Scientist: The target is a DUF370 domain-containing protein from Bacillales, with the sequence: MFIHLGGEKIIRSSELIAIFDLSMGKSSKISKQYIAEAMKNKQIEIIGEEENKSLVLTQSKVYYSPISSMTLKKRAHQLLTN

The starting antibody Fv is: VH: EVQLQESGPSLVKPSQTLSLTCSVTGDAVESGDWSWIRKFPGNKLEYMGYINVFDFAHYHPSLKSRISITRDTSKNQYYLQLNSVTTEDTATYYCASYSLSVWGAGTTVTVSS VL: DIVLTQSPATLSVTPGDSVSLSCRASQSVKRDLHWYQQKSHESPRLLIKYASRLVSGIPSRFSGSGSGTDFTLSINSVETEDFGMYFCQQVLIMPLTFGGGTKLEIK

Folding the sequences together gives this model.
């Protein structure tokens, strides 16, 4: 159904492709290249008003979210199990 | 405390490539998102683009064909490269944290014959 | 691109006056608007985040208000160190964009 990304931003769970932790700066070069390629040609929206902790990839947009990747993954999994 | 310092040439000839370096201290360059901004004569500011922790760079559409932002974790630096400059690229160039809460001192680049 | 129009372009005042600077966006930016000050020979300094959140260390005579497309930076009792350029910036959607600036100068 819906996943809250922080602030007033809500998305449908069907739009969600991936959730990444912004602290993944030490990831392998290949992993970084894959993520960077997946972000290309998407509109980028920044969810204020707190420090962003996760990057949320959807079919058309990328969101910088203040909610941790662990919390967002829990929210996504809870929707699938209900 | 994060500190940023620009370095590079103050004069570049038309059609050449402008290359600037931002040295980062107080944080690891691979752990943050970093941006370049410029201020033209006449006080207009332009957000040129940024590079994120995944080495994804997003550029201002007007610059996309000739701009590159990269980083080097071994030197703790990130870079601006702007190809095919004209006199209209004369500006003061700033490196800054993604949130624009921390700015470098700026470096003035003149594009002139 | 979201266009930000600042007015007036120049504002001439005497220290002690209270002033308001306007920033208008071409489309709603919600509350995702920042204000910067830039004095001569200095880097821009962030004053206000998200329309109204005063940054730590900024004097309380500065305040911000507005949402959607119309935003105001207010300075209560201008001091001599306040003269310089003021810029708004939208931070909602890339590319991030700045307003054209308002010059605050001594009358």
């Amino acid at each position: 159904m819906f996943i809250h990304l922080g602030g007033e931003k809500i998305i449908r769970s069907s739009e969600l492709i991936a959730i990444f932790d912004l602290s993944m700066g030490k990831s392998s070069k290949i992993s970084k290249q894959y993520i960077a390629e997946a972000m290309k040609n998407k509109q980028i929206e920044i969810i204020g008003e707190e420090e962003n902790k996760s990057l949320v990839l959807t079919q058309s947009k990328v969101y910088y979210s203040p909610i941790s990747s662990m919390t967002l993954k829990k929210r996504a999994h809870q929707l699938l199990t209900n | 405390e994060v500190q940023l310092q620009e370095s590079g040439p103050s004069l570049v000839k038309p059609s050449q490539t402008l290359s600037l370096t931002c040295s980062v201290t107080g944080d690891a360059v691979e752990s943050g998102d970093w941006s370049w901004i410029r201020k033209f004569p006449g006080n207009k500011l332009e957000y040129m683009g940024y590079i994120n922790v995944f080495d994804f760079a997003h550029y201002h559409p007007s610059l996309k064909s000739r701009i590159s932002i990269t980083r080097d974790t071994s030197k703790n630096q990130y870079y601006l490269q702007l190809n095919s400059v004209t006199t209209e690229d004369t500006a003061t160039y700033y490196c800054a944290s993604y949130s624009l809460s921390v700015w470098g001192a700026g470096t003035t680049v003149t594009v002139s014959s | 691109d979201i266009v930000l129009t600042q007015s007036p372009a120049t504002l001439s005042v005497t220290p002690g006056d209270s002033v308001s600077l306007s920033c208008r966006a071409s489309q709603s930016v919600k509350r995702d608007l920042h204000w910067y000050q830039q004095k001569s020979h200095e880097s821009p300094r962030l004053l206000i985040k998200y329309a109204s959140r005063l940054v730590s260390g900024i004097p309380s005579r500065f305040s911000g208000s507005g949402s959607g497309t119309d935003f105001t930076l207010s300075i209560n009792s201008v001091e001599t160190e306040d003269f310089g350029m003021y810029f708004c910036q939208q931070v909602l959607i890339m590319p991030l964009t700045f307003g054209g600036g308002t010059k605050l100068e001594i009358k």

Colleague: All structures and binding effects here are model predictions, and experiments might show something different.

Scientist: Numbering each chain sequentially, the first trial is VL Y50A, in CDR-L2. How does it fare?

Colleague: It ranks lower than the start, which remains the best design so far. The tyrosine lies against target loop residues G48 and E49, and with alanine the complex cannot be modelled reliably. Glycine leaves the backbone exposed, and a flat ring probably covers it in a way a methyl group cannot.

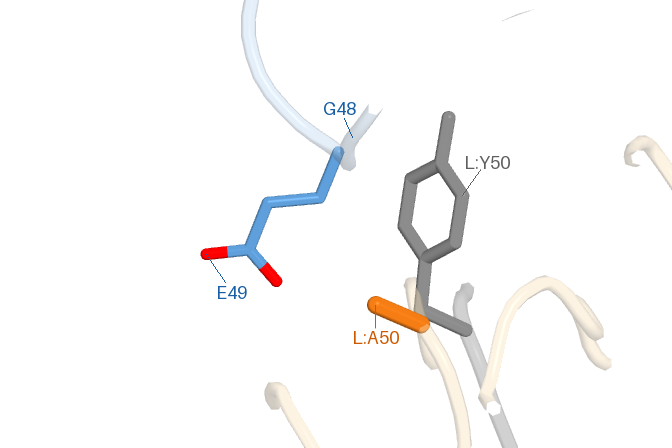
VL Y50A beside target G48 and E49, with the old side chain gray, the new one orange and target residues blue. These views use one predicted model apiece and draw its polar contacts as dashes; some don't hold up in repeat predictions, and the text doesn't count them.

Scientist: What about VH E30F + VH D33K, in CDR-H1?

Colleague: That is a predicted loss. VH E30 only grazes target G25, as VH D33 does target Y64. The variant's placement is uncertain, and such slight contacts do not explain which mutation hurts.

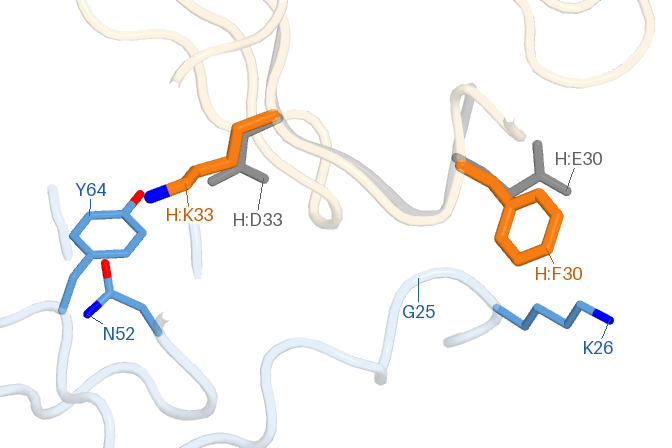
VH E30F + VH D33K laid onto the earlier design's pose, with target G25, K26, N52 and Y64.

Scientist: And VH V53D + VL R31Y, in CDR-H2 and CDR-L1?

Colleague: The pair scores far below the start. VH V53 rests against target L22, and VL R31 forms a salt bridge with target E49. No dependable structure emerges, but putting a charge beside leucine and removing an ion pair could both be costly.

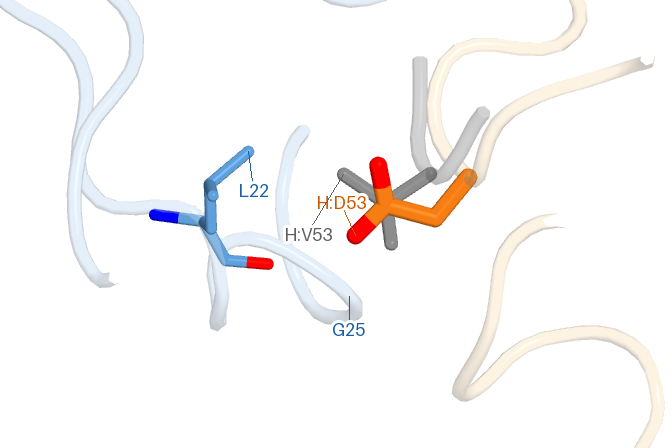
VH V53D with target L22 and G25.

Scientist: How does VH V53F + VH F54W do, within CDR-H2?

Colleague: It is inferior by the score. While VH V53 meets target L22, VH F54 nestles among target L22, M24, I35 and L55. The larger side chains may overfill this hydrophobic patch, though their positions are unresolved and their effects cannot be separated.

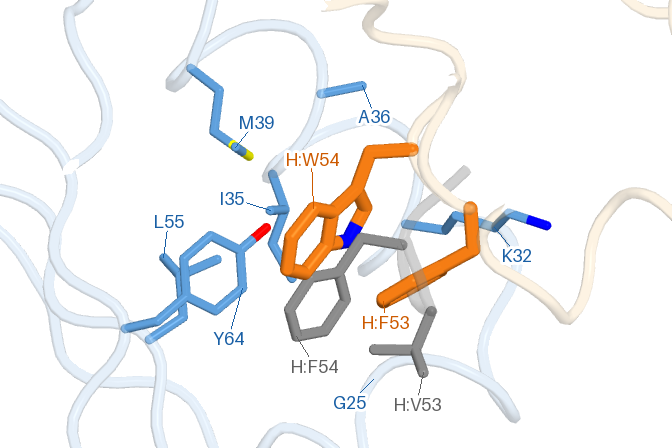
VH V53F + VH F54W with target residues including I35, M39 and L55.

Scientist: What does VH D55E do in the same loop?

Colleague: It is predicted to be deleterious. The aspartate just brushes K32 and A36 on the target's helix, and the glutamate variant has no trustworthy placement. The charge is unchanged, and the contacts leave the loss unexplained.

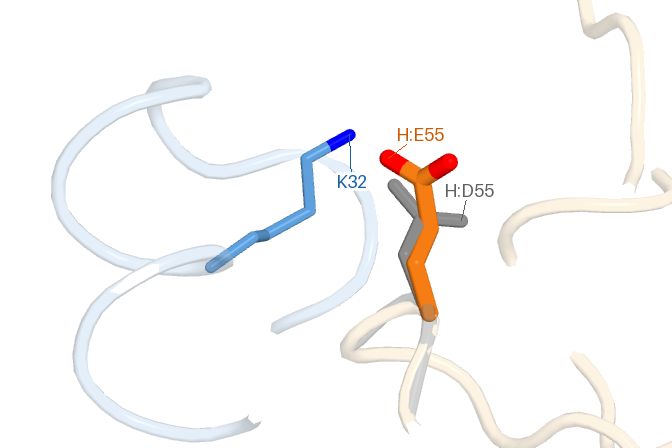
VH D55E with target K32.

Scientist: The next trial is VH Y50D, also in CDR-H2.

Colleague: It ranks lower. The tyrosine hydrogen-bonds to target Y64, and with aspartate the binding mode is uncertain. The short acid probably cannot reach that partner, and it puts a charge where a ring was.

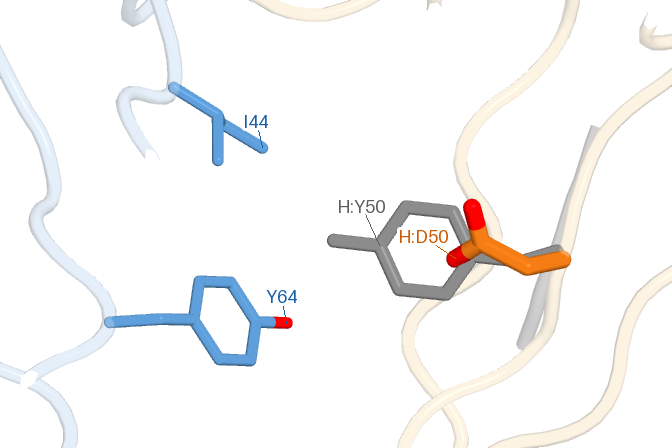
VH Y50D with target I44 and Y64.

Scientist: What happens with VL R31Y alone?

Colleague: It scores below the start. The complex is not reliably placed, but neutral tyrosine cannot replace arginine's salt bridge to target E49. The loss is larger when VH V53D accompanies it, suggesting that the aspartate carries its own cost.

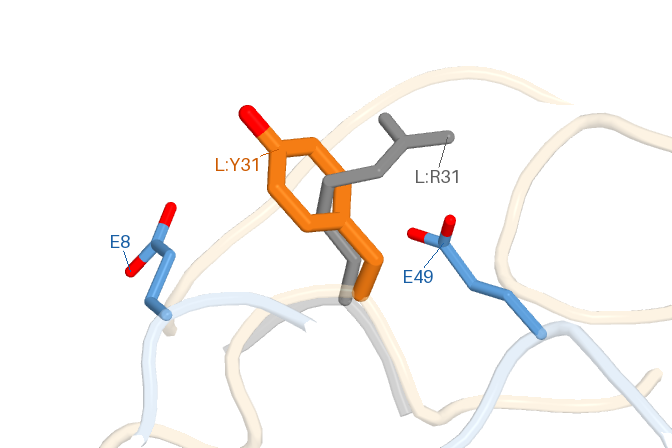
VL R31Y with target E8 and E49.

Scientist: And VH D55Y + VL Y50T?

Colleague: They give a predicted loss, so the start still stands. VH D55 is only marginally in contact with target K32 and A36, whereas VL Y50 covers target G48 and E49. The new contacts are unknown. Losing the VL ring would fit the alanine result, but the VH mutation may contribute too.

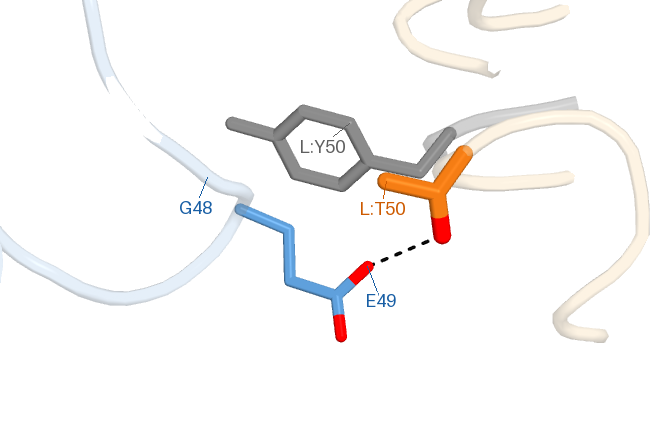
VL Y50T with target G48 and E49.

Scientist: What about VH D33M, in CDR-H1?

Colleague: It is a large predicted gain and becomes the best design so far. Where aspartate hardly reaches target Y64, methionine settles against it, although VH Y98 loosens its contact with target I46. A flexible, nonpolar side chain probably suits the aromatic ring better than a charge, which also fits the loss for the pair containing VH D33K.

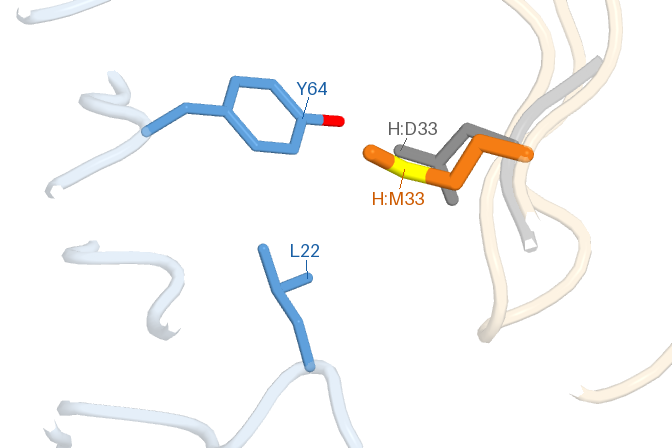
VH D33M with target L22 and Y64.

Scientist: With that methionine carried forward, how does VH N52Y fare in CDR-H2?

Colleague: It ranks far lower. The asparagine hydrogen-bonds to target Y64, and the tyrosine variant finds no convincing fit. I infer that this spot has room for a compact polar group but not a bulky ring.

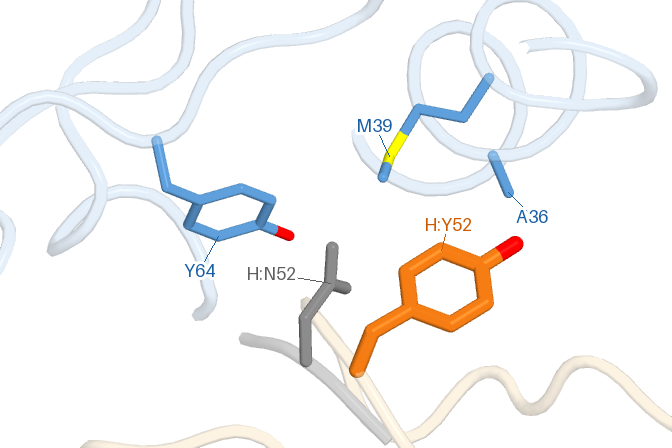
VH N52Y with target A36, M39 and Y64.

Scientist: What of VH V53Q + VL V91L, the latter in CDR-L3?

Colleague: The pair is far inferior by the score. VH Q53 keeps valine's contact with target L22, and VL L91, like the valine it replaces, only skims target I46. VH Y98 regains its packing with I46, but VL L92 loses its backbone hydrogen bond to that target residue. Leucine may displace CDR-L3, or polar glutamine may suit target L22 poorly; this trial cannot distinguish them.

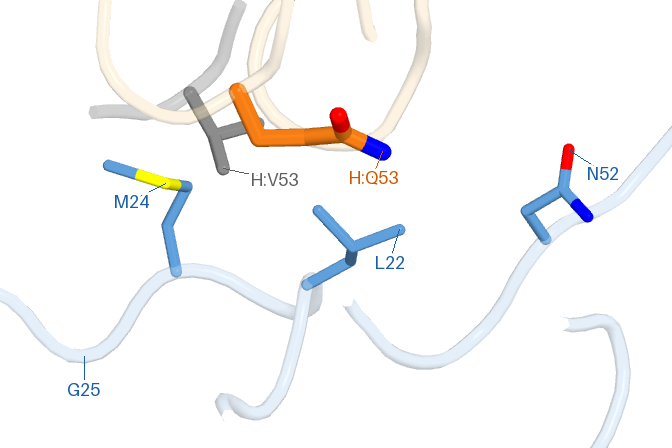
VH V53Q with target L22, M24, G25 and N52.

Scientist: How about VH F56Y, which adds a hydroxyl in CDR-H2?

Colleague: That is predicted to be deleterious. The ring keeps its contacts with target A36, M39 and I44 but loses K40. Elsewhere, VH F54 parts from target K32, and VL R53 loses its salt bridge to target E49. Accommodating a hydroxyl on this largely nonpolar surface may shift the whole binder.

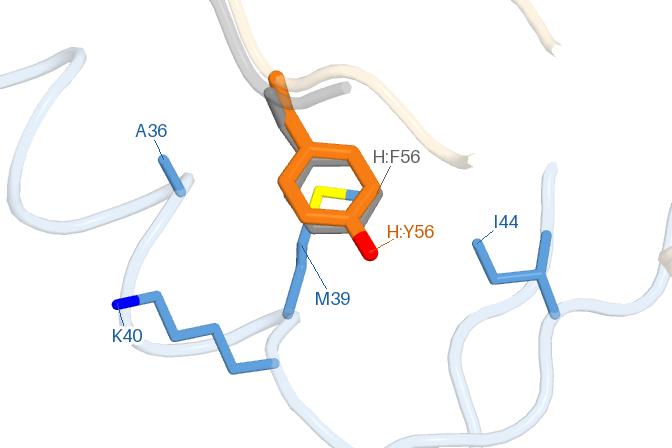
VH F56Y with target A36, M39, K40 and I44.

Scientist: Next is VL Y50H + VL L92N, in CDR-L2 and CDR-L3.

Colleague: They score far below the best design so far. VL Y50 covers target G48 and E49, while VL L92 leans on target E45 and makes a backbone hydrogen bond with target I46. The variant's arrangement is uncertain. More polar side chains may pack less well at either site.

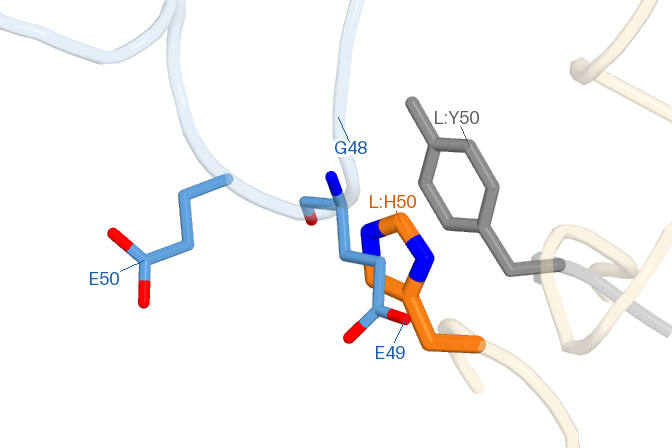
VL Y50H with target G48, E49 and E50.

Scientist: And VH F54P?

Colleague: The predicted loss is large. In the best design so far, this phenylalanine sits among target F20, L22, K32, I35 and L55. Proline yields no reliable complex; it presumably leaves that pocket unfilled and may also distort the CDR-H2 backbone.

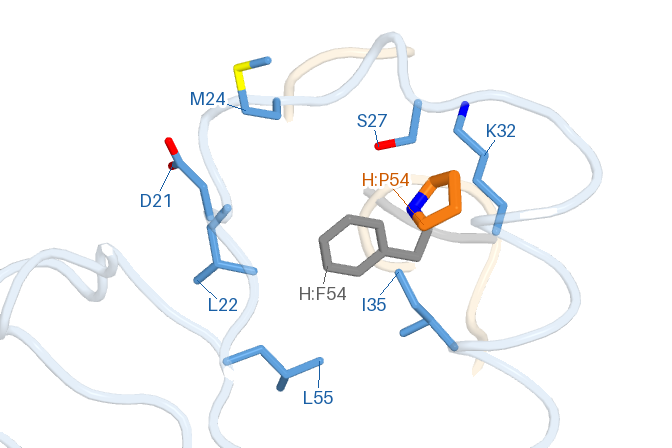
VH F54P laid onto the earlier design's pose, with target residues including L22, K32, I35 and L55.

Scientist: What does VH Y98F do in CDR-H3?

Colleague: It ranks higher and is kept alongside VH D33M. The tyrosine makes only glancing contact with target I46, N52 and Y64, whereas phenylalanine fits against I46. Dropping the hydroxyl probably lets the ring settle on this nonpolar strand residue without burying a polar group.

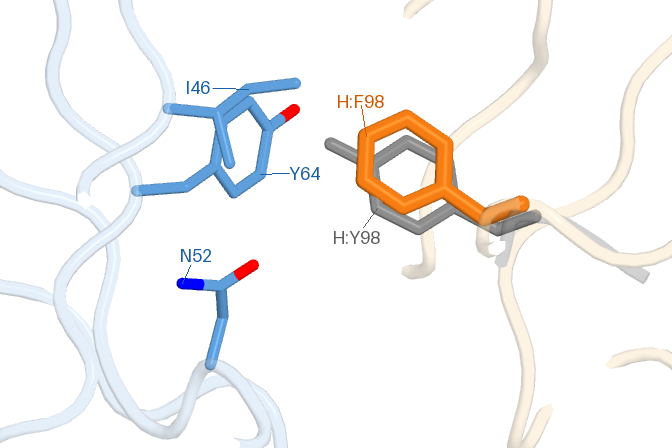
VH Y98F with target I46, N52 and Y64.

Scientist: On that background, what about VL L92A + VL I93V, in CDR-L3?

Colleague: The pair ranks lower. VL L92 contacts target E45 and bonds to the backbone of target I46, and VL I93 meets target Q43; neither smaller replacement holds a steady contact. VL M94 also loses its backbone hydrogen bond to target I44, and VH E30 its contact with target K26.

A new hydrogen bond from VL Y50 to the target G48 backbone, and relief of the like-charge approach between VL K30 and target K9, apparently do not compensate. The larger side chains may hold the loop in register with the target's strand.

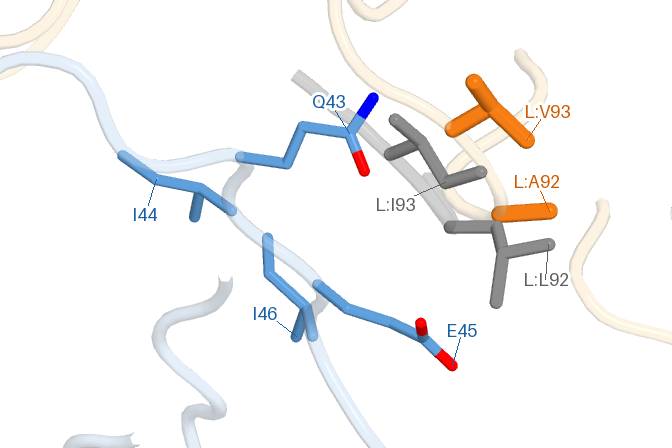
VL L92A + VL I93V with target Q43, I44, E45 and I46.

Scientist: How does VH E30D + VH F54N compare?

Colleague: It is predicted to be strongly deleterious. The shorter VH D30 loses target K26. VH N54 hydrogen-bonds to target S27 and still meets I35, but gives up target F20, L22, K32 and L55. VH D55 gains a salt bridge to target K32, while VH F56 loses target K40. The new polar bonds seem a poor exchange for hydrophobic packing, although neither mutation is isolated.

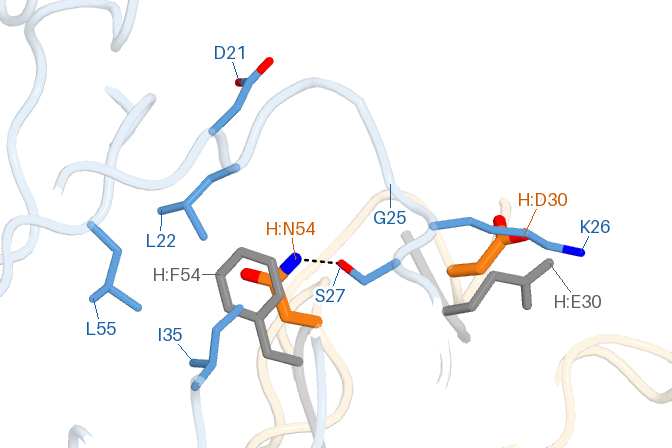
VH E30D + VH F54N with target residues including L22, K26, S27, I35 and L55.

Scientist: And VH H58F + VL V91G, in CDR-H2 and CDR-L3?

Colleague: The pair is superior by the score, and both are kept. VH F58 lies against target I44 as the histidine does, and VL G91, like valine, only grazes target I46. The contact changes are elsewhere: VH Y50 now meets target I44, VH D55 forms a salt bridge with target K32, and framework VH K64 hydrogen-bonds to target N41, while VH F56 loses target K40.

A less polar ring may suit the isoleucine, and glycine may give CDR-L3 room to settle, but neither can be credited alone.

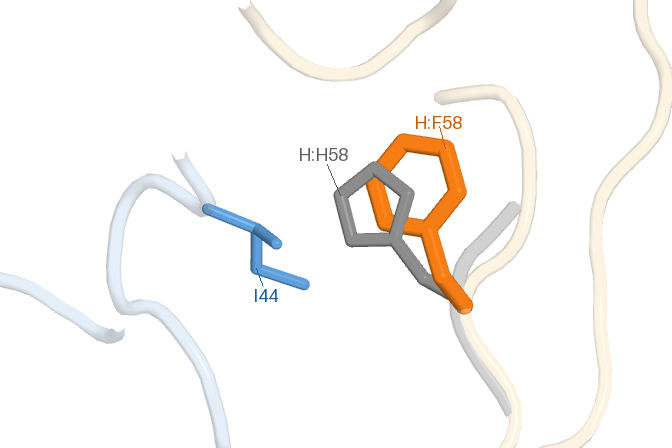
VH H58F with target I44.

Scientist: Which design ranks highest overall?

Colleague: The one carrying VH D33M + VH H58F + VH Y98F + VL V91G. It scores far above the start, and its interface is predicted with confidence. Its sequence is: VH: EVQLQESGPSLVKPSQTLSLTCSVTGDAVESGMWSWIRKFPGNKLEYMGYINVFDFAFYHPSLKSRISITRDTSKNQYYLQLNSVTTEDTATYYCASFSLSVWGAGTTVTVSS VL: DIVLTQSPATLSVTPGDSVSLSCRASQSVKRDLHWYQQKSHESPRLLIKYASRLVSGIPSRFSGSGSGTDFTLSINSVETEDFGMYFCQQGLIMPLTFGGGTKLEIK

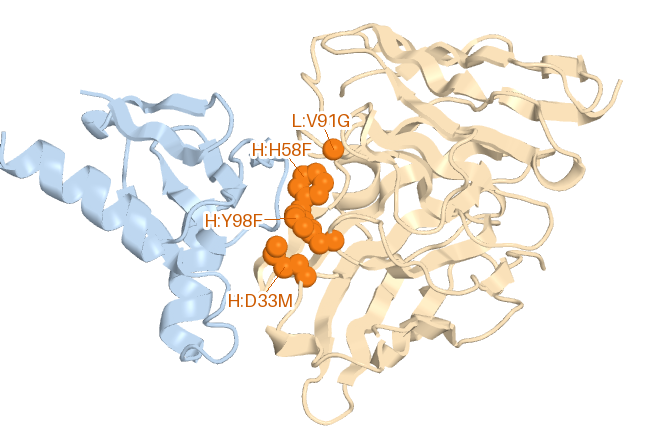
The whole final complex, with the target pale blue, the binder pale orange and side chains that differ from the start as orange spheres.

Scientist: So what does this target want from a binder?

Colleague: The predictions favor a hydrophobic core supplied by VH. That means VH F54 among target F20, L22, M24, I35 and L55, VH V53 beside target L22, and VH F56 and F58 around target I44. VH M33 covers target Y64, and VH F98 meets target I46 and Y64; these two positions give the clearest evidence for nonpolar side chains, since each gains through a single mutation. VH Y50 and N52 supply hydrogen bonds to target Y64.

In VL, they favor backbone pairing of L92 and M94 with target I46 and I44, substantial aliphatic side chains at VL 92 and 93, and possibly a small residue at VL 91. VL Y50 covers the target loop at G48 and E49. Complementary charges complete the site: VL R31 and R53 for target E49, VL K30 for target E45, and VH D55 for target K32.

They disfavor hydroxyls on the rings at VH 56 and 98, a bulky ring at VH 52, a longer acid at VH 55, and removal of VL R31 or either chain's Y50. Polar residues at VH 53 look unfavorable, though they appear only in pairs, and every variant that replaces VH F54 ranks lower.